# Substitutions in a minibinder against Death on curing protein

The target is Death on curing protein from Rhizobiaceae.

Target sequence: MPAEAIIKFNRQQVALTEENYALLFPEKLDGAIMRPQNSFYYDGNSDVVSLSVNLMLSVASAHAFEQGNKRTGFVSGYAFLLSNGYDIRADLLDSAYLGQAFTDLIKRVRTASEFEAILKANVFAV

Starting minibinder sequence: MTLLEQLEQKIANLTKKYKKAIKKARKEIGSGPSLEGDLFRLVKKFIAEVLKAIIRYMREAAQ

Backbone model:
């Protein structure tokens, strides 16, 4: 995922919610993008969902933006899935359950493997 | 109308739709964790629709 796309996701969504836009730490965003790319070279194609979750967590946890870091992390990984030919079932994507499950993952109440399993059960090829 | 103009119109319509939905959520819920949860849900839906519109545009434009 290019940094410019992630910046645009944050800018669009904070504008939508009337929150302030600022990219406070561009270097933290760059680092967050590199971690999933390194994992891809060693893990192979079967890891698209795992890479998506890695990207979601990496961006959400980097705190590179003033506002909307969690939301930006999620949509970045979702965009990665879409760009790789997969979508998430609408009933899950629209649910409060998925948002809470992602929040629980960030808080370390839910493991990455558990969150990946939720996504794997609900992704389909497009 | 061009494919690019159709995409731009679609994104403008989605933006207007979701701004209204967010304004309604703020009015009905006010503030707190329930509002934040609903805003997250609405932002997810908005970005999903925008990304799908961009992908469709790219496929139809053919490179």

All structures and outcomes here are computed rather than measured, with each effect judged by comparing predicted interfaces.

## Design 1: K44→V/K45→L

Two lysines in binder helix 2 become hydrophobic residues. K44 lies against target F74 and hydrogen-bonds to the backbone of target L93 and S95, while K45 touches target D94. The K44→V/K45→L variant is predicted to bind much more strongly, and it becomes the parent sequence.

Both new side chains contact target L93, with V44 keeping F74 and L45 keeping D94. Binder E36 and R41 also gain salt bridges to target R71 and D94, respectively. This largely nonpolar patch seems to prefer hydrocarbon to charge, though the two substitutions cannot be credited separately.

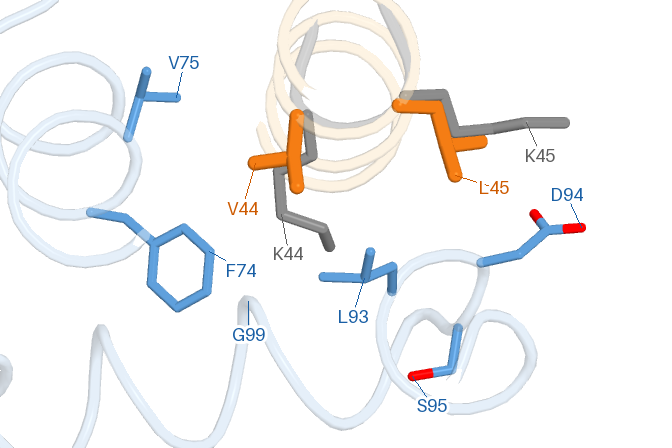
K44→V/K45→L beside target F74, L93 and D94, with old side chains in gray, new ones in orange and target residues in blue. Only one of the repeated predictions is pictured each time, with dashes for its possible hydrogen bonds; the discussion ignores those that don't recur across predictions.

## Design 2: Y18→Q/R41→K

In helix 1, binder Y18 rests on target L16. In helix 2, R41 contacts target S95 and forms a salt bridge with D94. My read on Y18→Q/R41→K is a large loss in predicted affinity, so the parent sequence stays.

The variant has no reliably predicted position on the target. Glutamine may cover leucine less well than an aromatic ring does, and lysine keeps arginine's charge without its reach or hydrogen-bonding geometry.

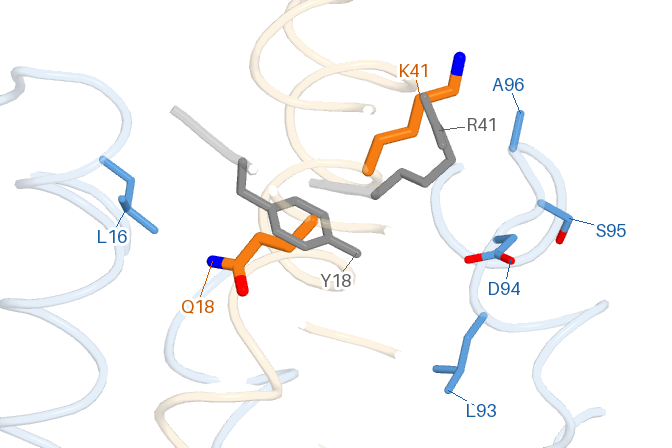
Y18→Q/R41→K with target L16, D94 and S95.

## Design 3: L45→K/F46→V

Binder L45 touches target L93 and D94, and its neighbor F46 lies on target L16. Bearing L45→K/F46→V, the binder is predicted to bind far less strongly, and neither substitution is kept.

The modelled complex is too uncertain to show new contacts. Restoring lysine and shrinking phenylalanine plausibly weakens two hydrophobic contacts at once.

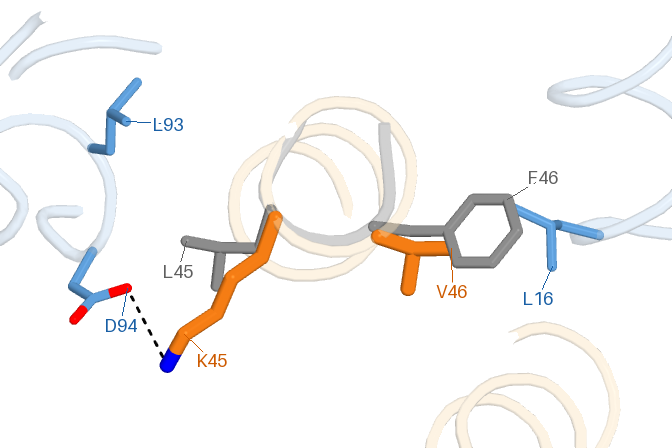
L45→K/F46→V with target L16, L93 and D94.

## Design 4: F40→Y/R41→M

Binder F40, in helix 2, sits among target K70, R71, F74, G99 and F102, while R41 pairs with target D94. Under F40→Y/R41→M, predicted binding is much worse, and the parent sequence stands.

No dependable binding arrangement emerges. Methionine cannot form the salt bridge, and tyrosine's hydroxyl may be hard to accommodate in the pocket. Either could account for the loss.

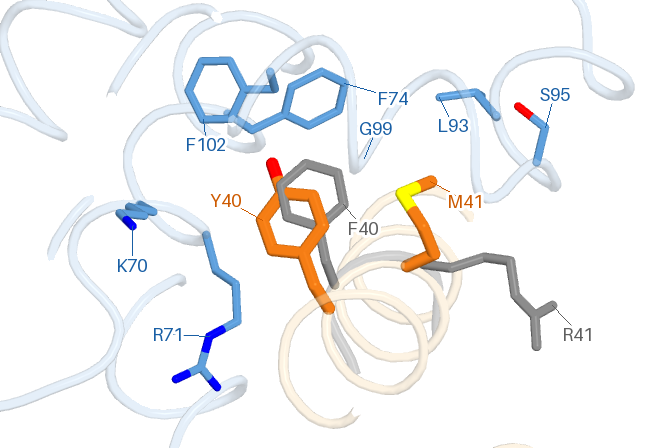
F40→Y/R41→M with target K70, R71, F74 and F102.

## Design 5: I47→S

Binder I47, in helix 2, contacts target F9 and V75. The I47→S variant is predicted to bind more strongly and becomes the parent sequence.

Serine keeps the V75 contact but gives up F9, and binder I22 and L39 lose contact with target T17 and R71, respectively. These contacts do not explain the gain. One possibility is that a smaller side chain relieves crowding.

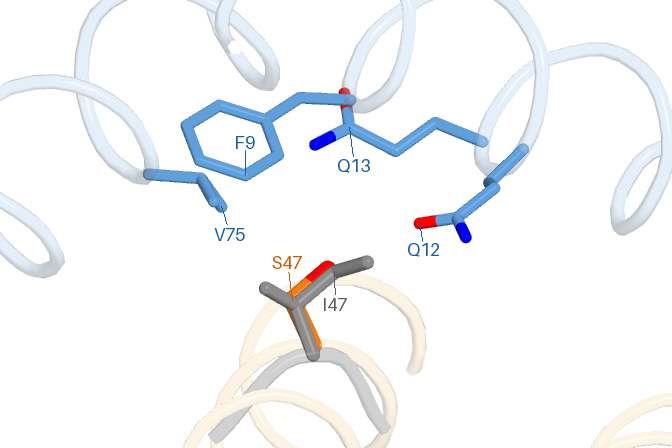
I47→S with target F9, Q12, Q13 and V75.

## Design 6: F40→Y/R41→H

Tyrosine again replaces binder F40 in the pocket by target F74, now with histidine replacing the arginine that pairs with target D94. I read F40→Y/R41→H as a loss in predicted affinity, and it is set aside.

Y40 retains target R71, G99 and F102 but loses K70 and F74. H41 hydrogen-bonds to the backbone of target S95, and the D94 salt bridge is gone. Binder helix 1 gains salt bridges to target E18 while losing contacts at L16 and T17. The new polar interactions apparently fail to compensate.

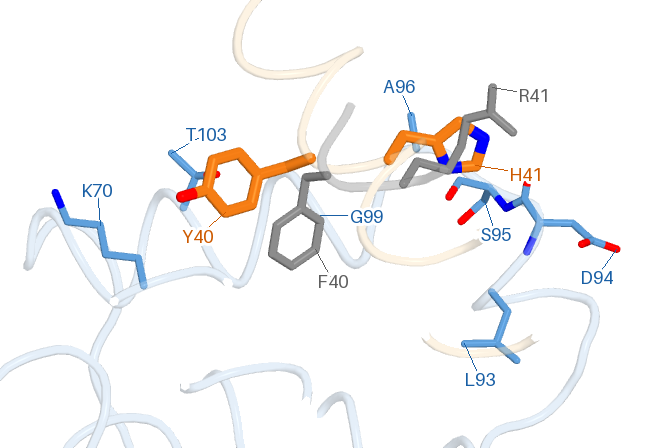
F40→Y/R41→H with target K70, D94, S95 and G99.

## Design 7: L45→R/A48→R

In helix 2, binder L45 touches target L93 and D94, and A48 faces target Y78. With L45→R/A48→R, the binder is expected to bind far less strongly, so the parent sequence is retained.

R45 forms a salt bridge with target D94, while R48 pairs with target D87 and hydrogen-bonds to Y78. However, binder R41 loses its own bridge to D94, and position 45 no longer covers L93. New ion pairs probably do not repay the lost packing and the cost of fitting two long, charged side chains.

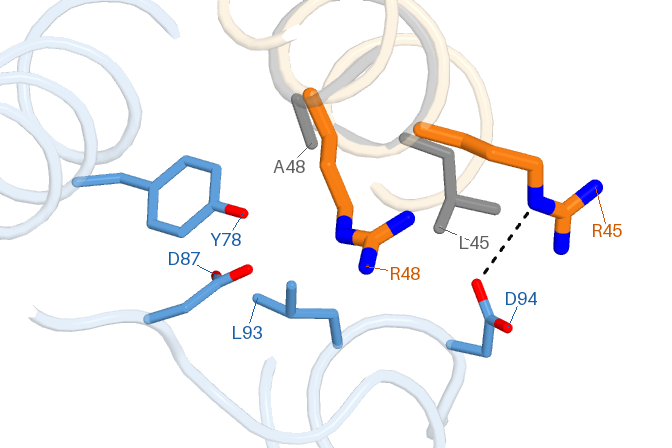
L45→R/A48→R with target Y78, D87, L93 and D94.

## Design 8: K23→R

Binder K23, in helix 1, makes no lasting contact with the target. Under K23→R, predicted binding is essentially unaffected, and the parent sequence keeps lysine.

Arginine reaches target E18 to form a salt bridge. Such a pair at the edge of an interface may add little, because both charges already interact well with water.

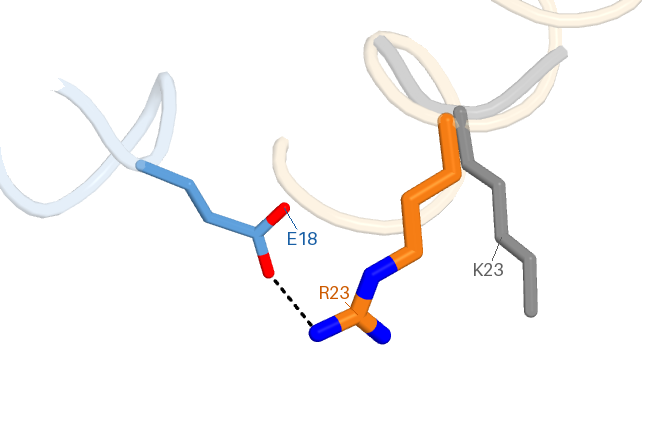
K23→R with target E18.

## Design 9: G37→L/I54→E

Binder G37 and I54 lie far apart along helix 2, and neither consistently touches the target. The G37→L/I54→E variant is expected to bind more strongly, and both substitutions enter the parent sequence.

L37 settles against target G99 and Q100, and E54 forms a salt bridge with target K8, extending the interface in both directions. Replacing glycine may also steady the helix. How the gain divides between the two is unknown.

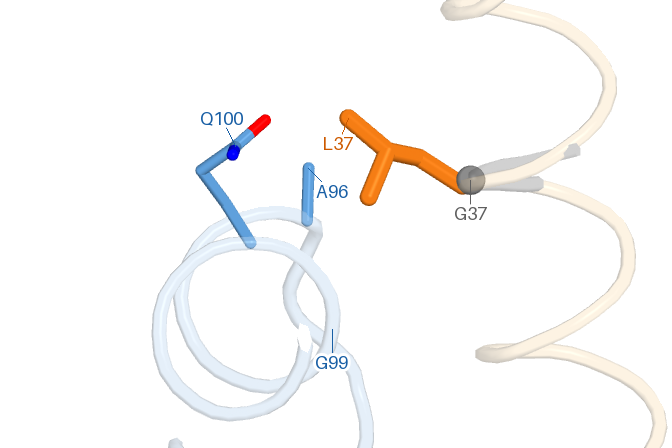
G37→L with target A96, G99 and Q100.

## Design 10: A12→E/K52→R

Binder A12, in helix 1, has no regular target partner. K52, in helix 2, lies on target L82 and pairs with D87. My read on A12→E/K52→R is a steep loss in computed affinity, leaving the parent sequence unchanged.

The binder cannot be placed with confidence, so contacts offer no explanation. Arginine's broader tip might fit poorly, or glutamate might disturb the binder's own fold.

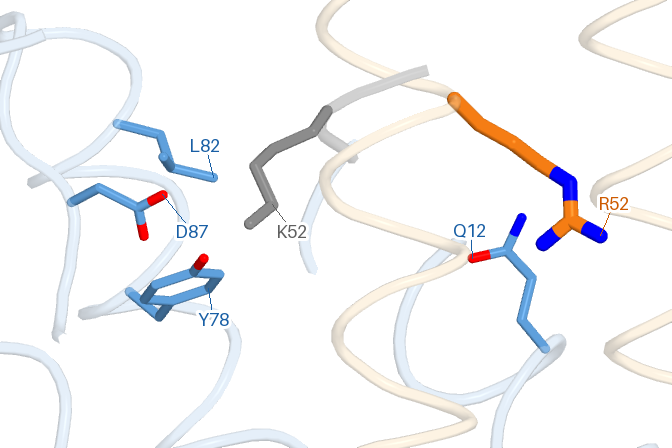
K52→R, overlaid on the parent's binding position, with target Y78, L82 and D87.

## Design 11: V44→M/A48→Y

Binder V44 contacts target F74 and L93, and A48, one turn along, meets target Y78. Bearing V44→M/A48→Y, the binder is predicted to bind much less strongly, and the pair is dropped.

M44 touches target R71, F74 and V75, while Y48 spans target F74, Y78 and L93. Binder K52 comes away from target L82. Although the larger side chains reach more residues, they may prop the helix away from its preferred seat.

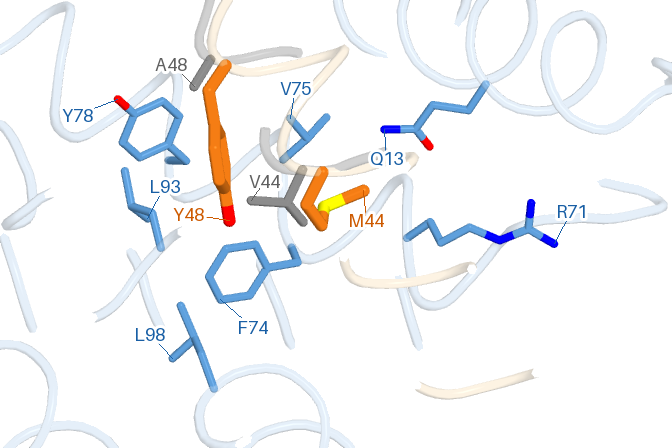
V44→M/A48→Y with target R71, F74, V75, Y78 and L93.

## Design 12: L39→W/F40→M

In helix 2, binder L39 only grazes target R71, whereas F40 fills the pocket formed by target K70, R71, F74, L98, G99 and F102. Under L39→W/F40→M, computed binding is far worse, so neither is adopted.

W39 lies against target T17 and R71, but M40 holds only F74, G99 and F102. Binder Y18 and R26 also lose their contacts with target L16 and T17. Flexible methionine may fill the pocket poorly, and bulky tryptophan may displace helix 1.

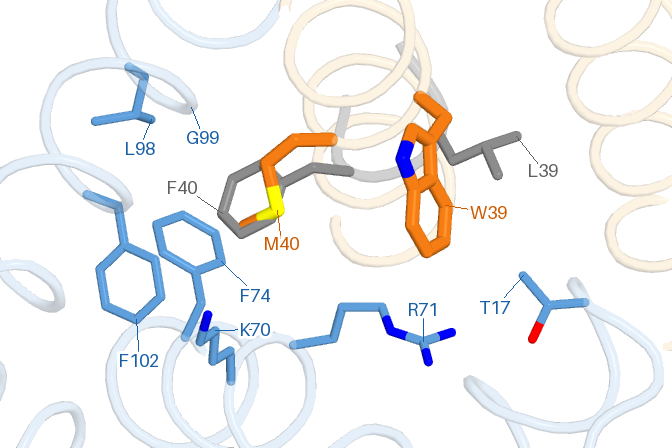
L39→W/F40→M with target T17, R71, F74, G99 and F102.

## Design 13: V43→D

Binder V43, in helix 2, sits against target Q13 and R71. The V43→D variant is predicted to bind much less strongly, and valine stays.

This substitution alone leaves the complex without a trustworthy predicted structure. A nearby arginine might seem to invite an acid, but burying aspartate likely costs more in lost hydration than pairing could return. Aspartate is also a poor helix former.

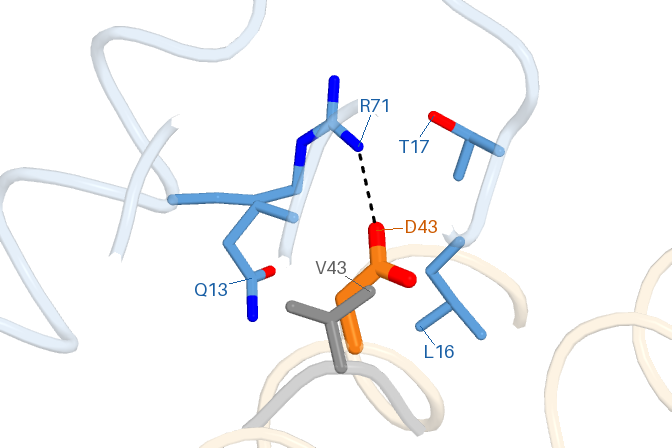
V43→D with target Q13, L16, T17 and R71.

## Design 14: R41→S/V44→F

Binder R41 bridges to target D94, and V44 fits against target F74 and L93. I read R41→S/V44→F as a large loss in modelled affinity, so the parent sequence stands.

S41 makes a hydrogen bond to D94 in place of the salt bridge. F44 contacts target F74 and L98, while binder F40 loses target K70 and F74. The new ring may compete with F40 for space, adding to the cost of the missing charge.

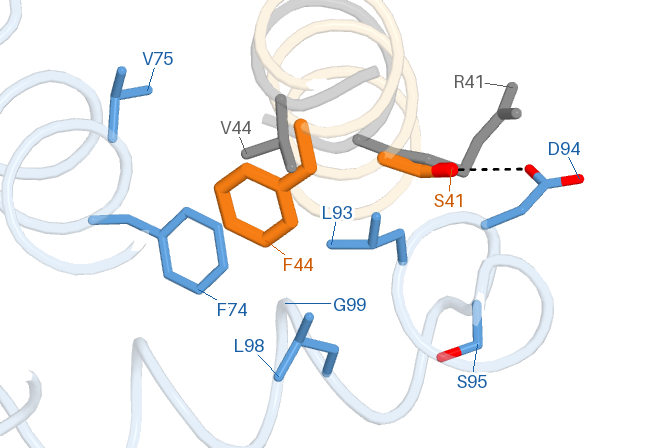
R41→S/V44→F with target F74, L93, D94 and L98.

## Design 15: R41→Y

Here binder R41, which touches target S95 and pairs with D94, changes alone. Carrying R41→Y, the binder is expected to bind less strongly, and arginine is retained.

Tyrosine still touches both residues and hydrogen-bonds to D94, and binder S47 gains a hydrogen bond to target Q13. Since the packing survives, the loss suggests that the positive charge itself is useful.

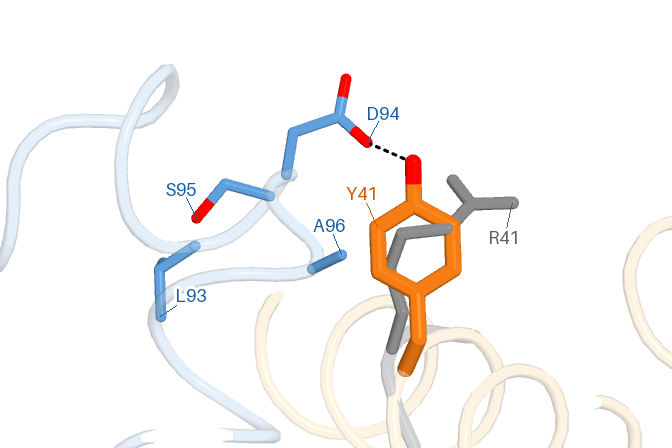
R41→Y with target L93, D94, S95 and A96.

## Design 16: R41→H/L45→D

Binder R41 and L45 both meet target D94, and L45 also covers target L93. Under R41→H/L45→D, predicted binding is worse, and the parent sequence is kept.

H41 only brushes the target's L93 to S95 stretch, D45 places a negative charge close to D94, and binder L37 loses target Q100. Exchanging attraction for repulsion at D94 is a likely cause.

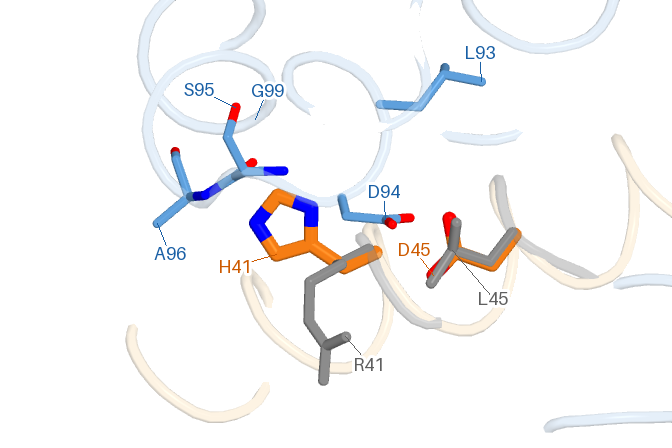
R41→H/L45→D with target L93, D94 and S95.

## Design 17: R26→T/F40→I

Binder R26, in helix 1, hydrogen-bonds to the backbone of target T17, and F40 occupies the pocket by target F74 and F102. The R26→T/F40→I variant is predicted to bind far less strongly and is not carried forward.

T26 has no stable target contact. I40 merely skims target K70, R71, G99 and T103, missing both aromatic residues. Both replacements appear too short for their sites, although their separate costs are unknown.

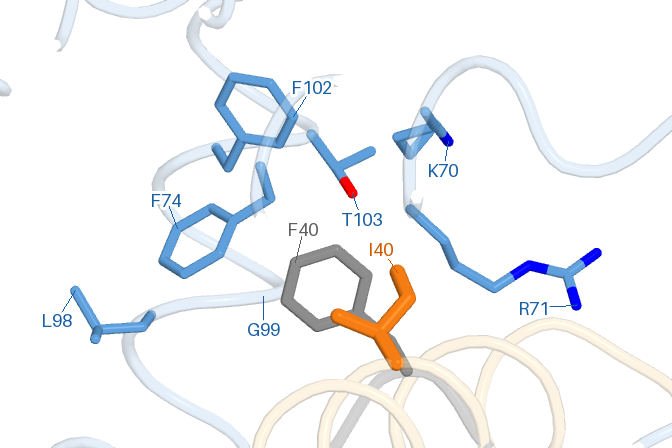
F40→I with target K70, R71, F74, G99 and F102.

## Design 18: L37→F/L39→I

Binder L37 rests on target G99 and Q100, while L39 lightly touches target R71. My read on L37→F/L39→I is no real difference in predicted affinity, so the parent sequence remains.

F37 has the same partners as leucine, and I39 is only just in reach of target T17 and R71. Binder E36 gains a salt bridge to target K70, while K52 loses target L82. Both substituted positions seem tolerant of these hydrophobic exchanges.

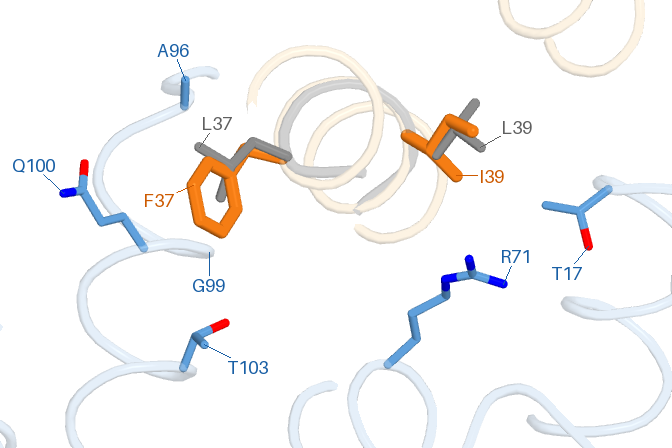
L37→F/L39→I with target T17, R71, G99 and Q100.

## What the predictions favor

The best design overall is design 9, which carries G37→L/K44→V/K45→L/I47→S/I54→E. Its interface is modelled with confidence, and it is predicted to bind much more strongly than the starting sequence.

Final sequence: MTLLEQLEQKIANLTKKYKKAIKKARKEIGSGPSLELDLFRLVVLFSAEVLKAEIRYMREAAQ

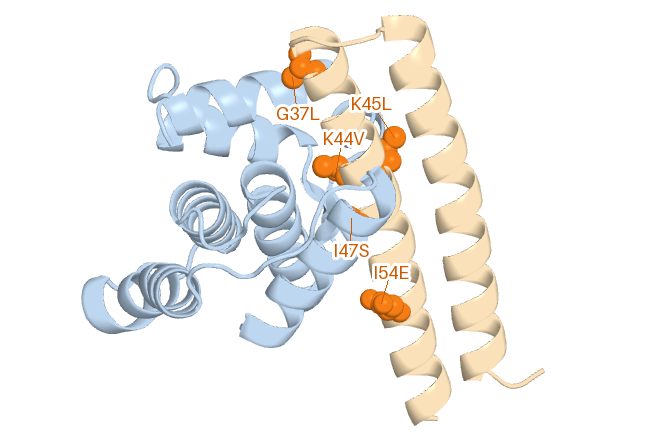
The whole final complex, with the target in pale blue, the binder in pale orange and side chains that differ from the start as orange spheres.

The predictions favor an interface carried mainly by binder helix 2. Phenylalanine at 40 fills the pocket by target F74 and F102, and every design replacing it fares worse, though always with a second substitution. Valine at 44 and leucine at 45 cover target L93, while binder L51 and I55, never varied here, meet target L82. Compact side chains suit the middle of the helix: valine at 43, serine at 47 and alanine at 48. Position 37 accepts leucine or phenylalanine.

Around this core, the favored design pairs binder R41 with target D94, K52 with target D87 and E54 with target K8. Binder Y18, K19, I22 and F46 gather around target L16, and binder R26 holds the backbone of target T17.

The predictions argue against aspartate at 43, loss of arginine at 41, and combinations that put charge at 44 or 45 or bulk at 44 or 48. They favor preserving the close fit of helix 2 over adding salt bridges or larger side chains at its expense.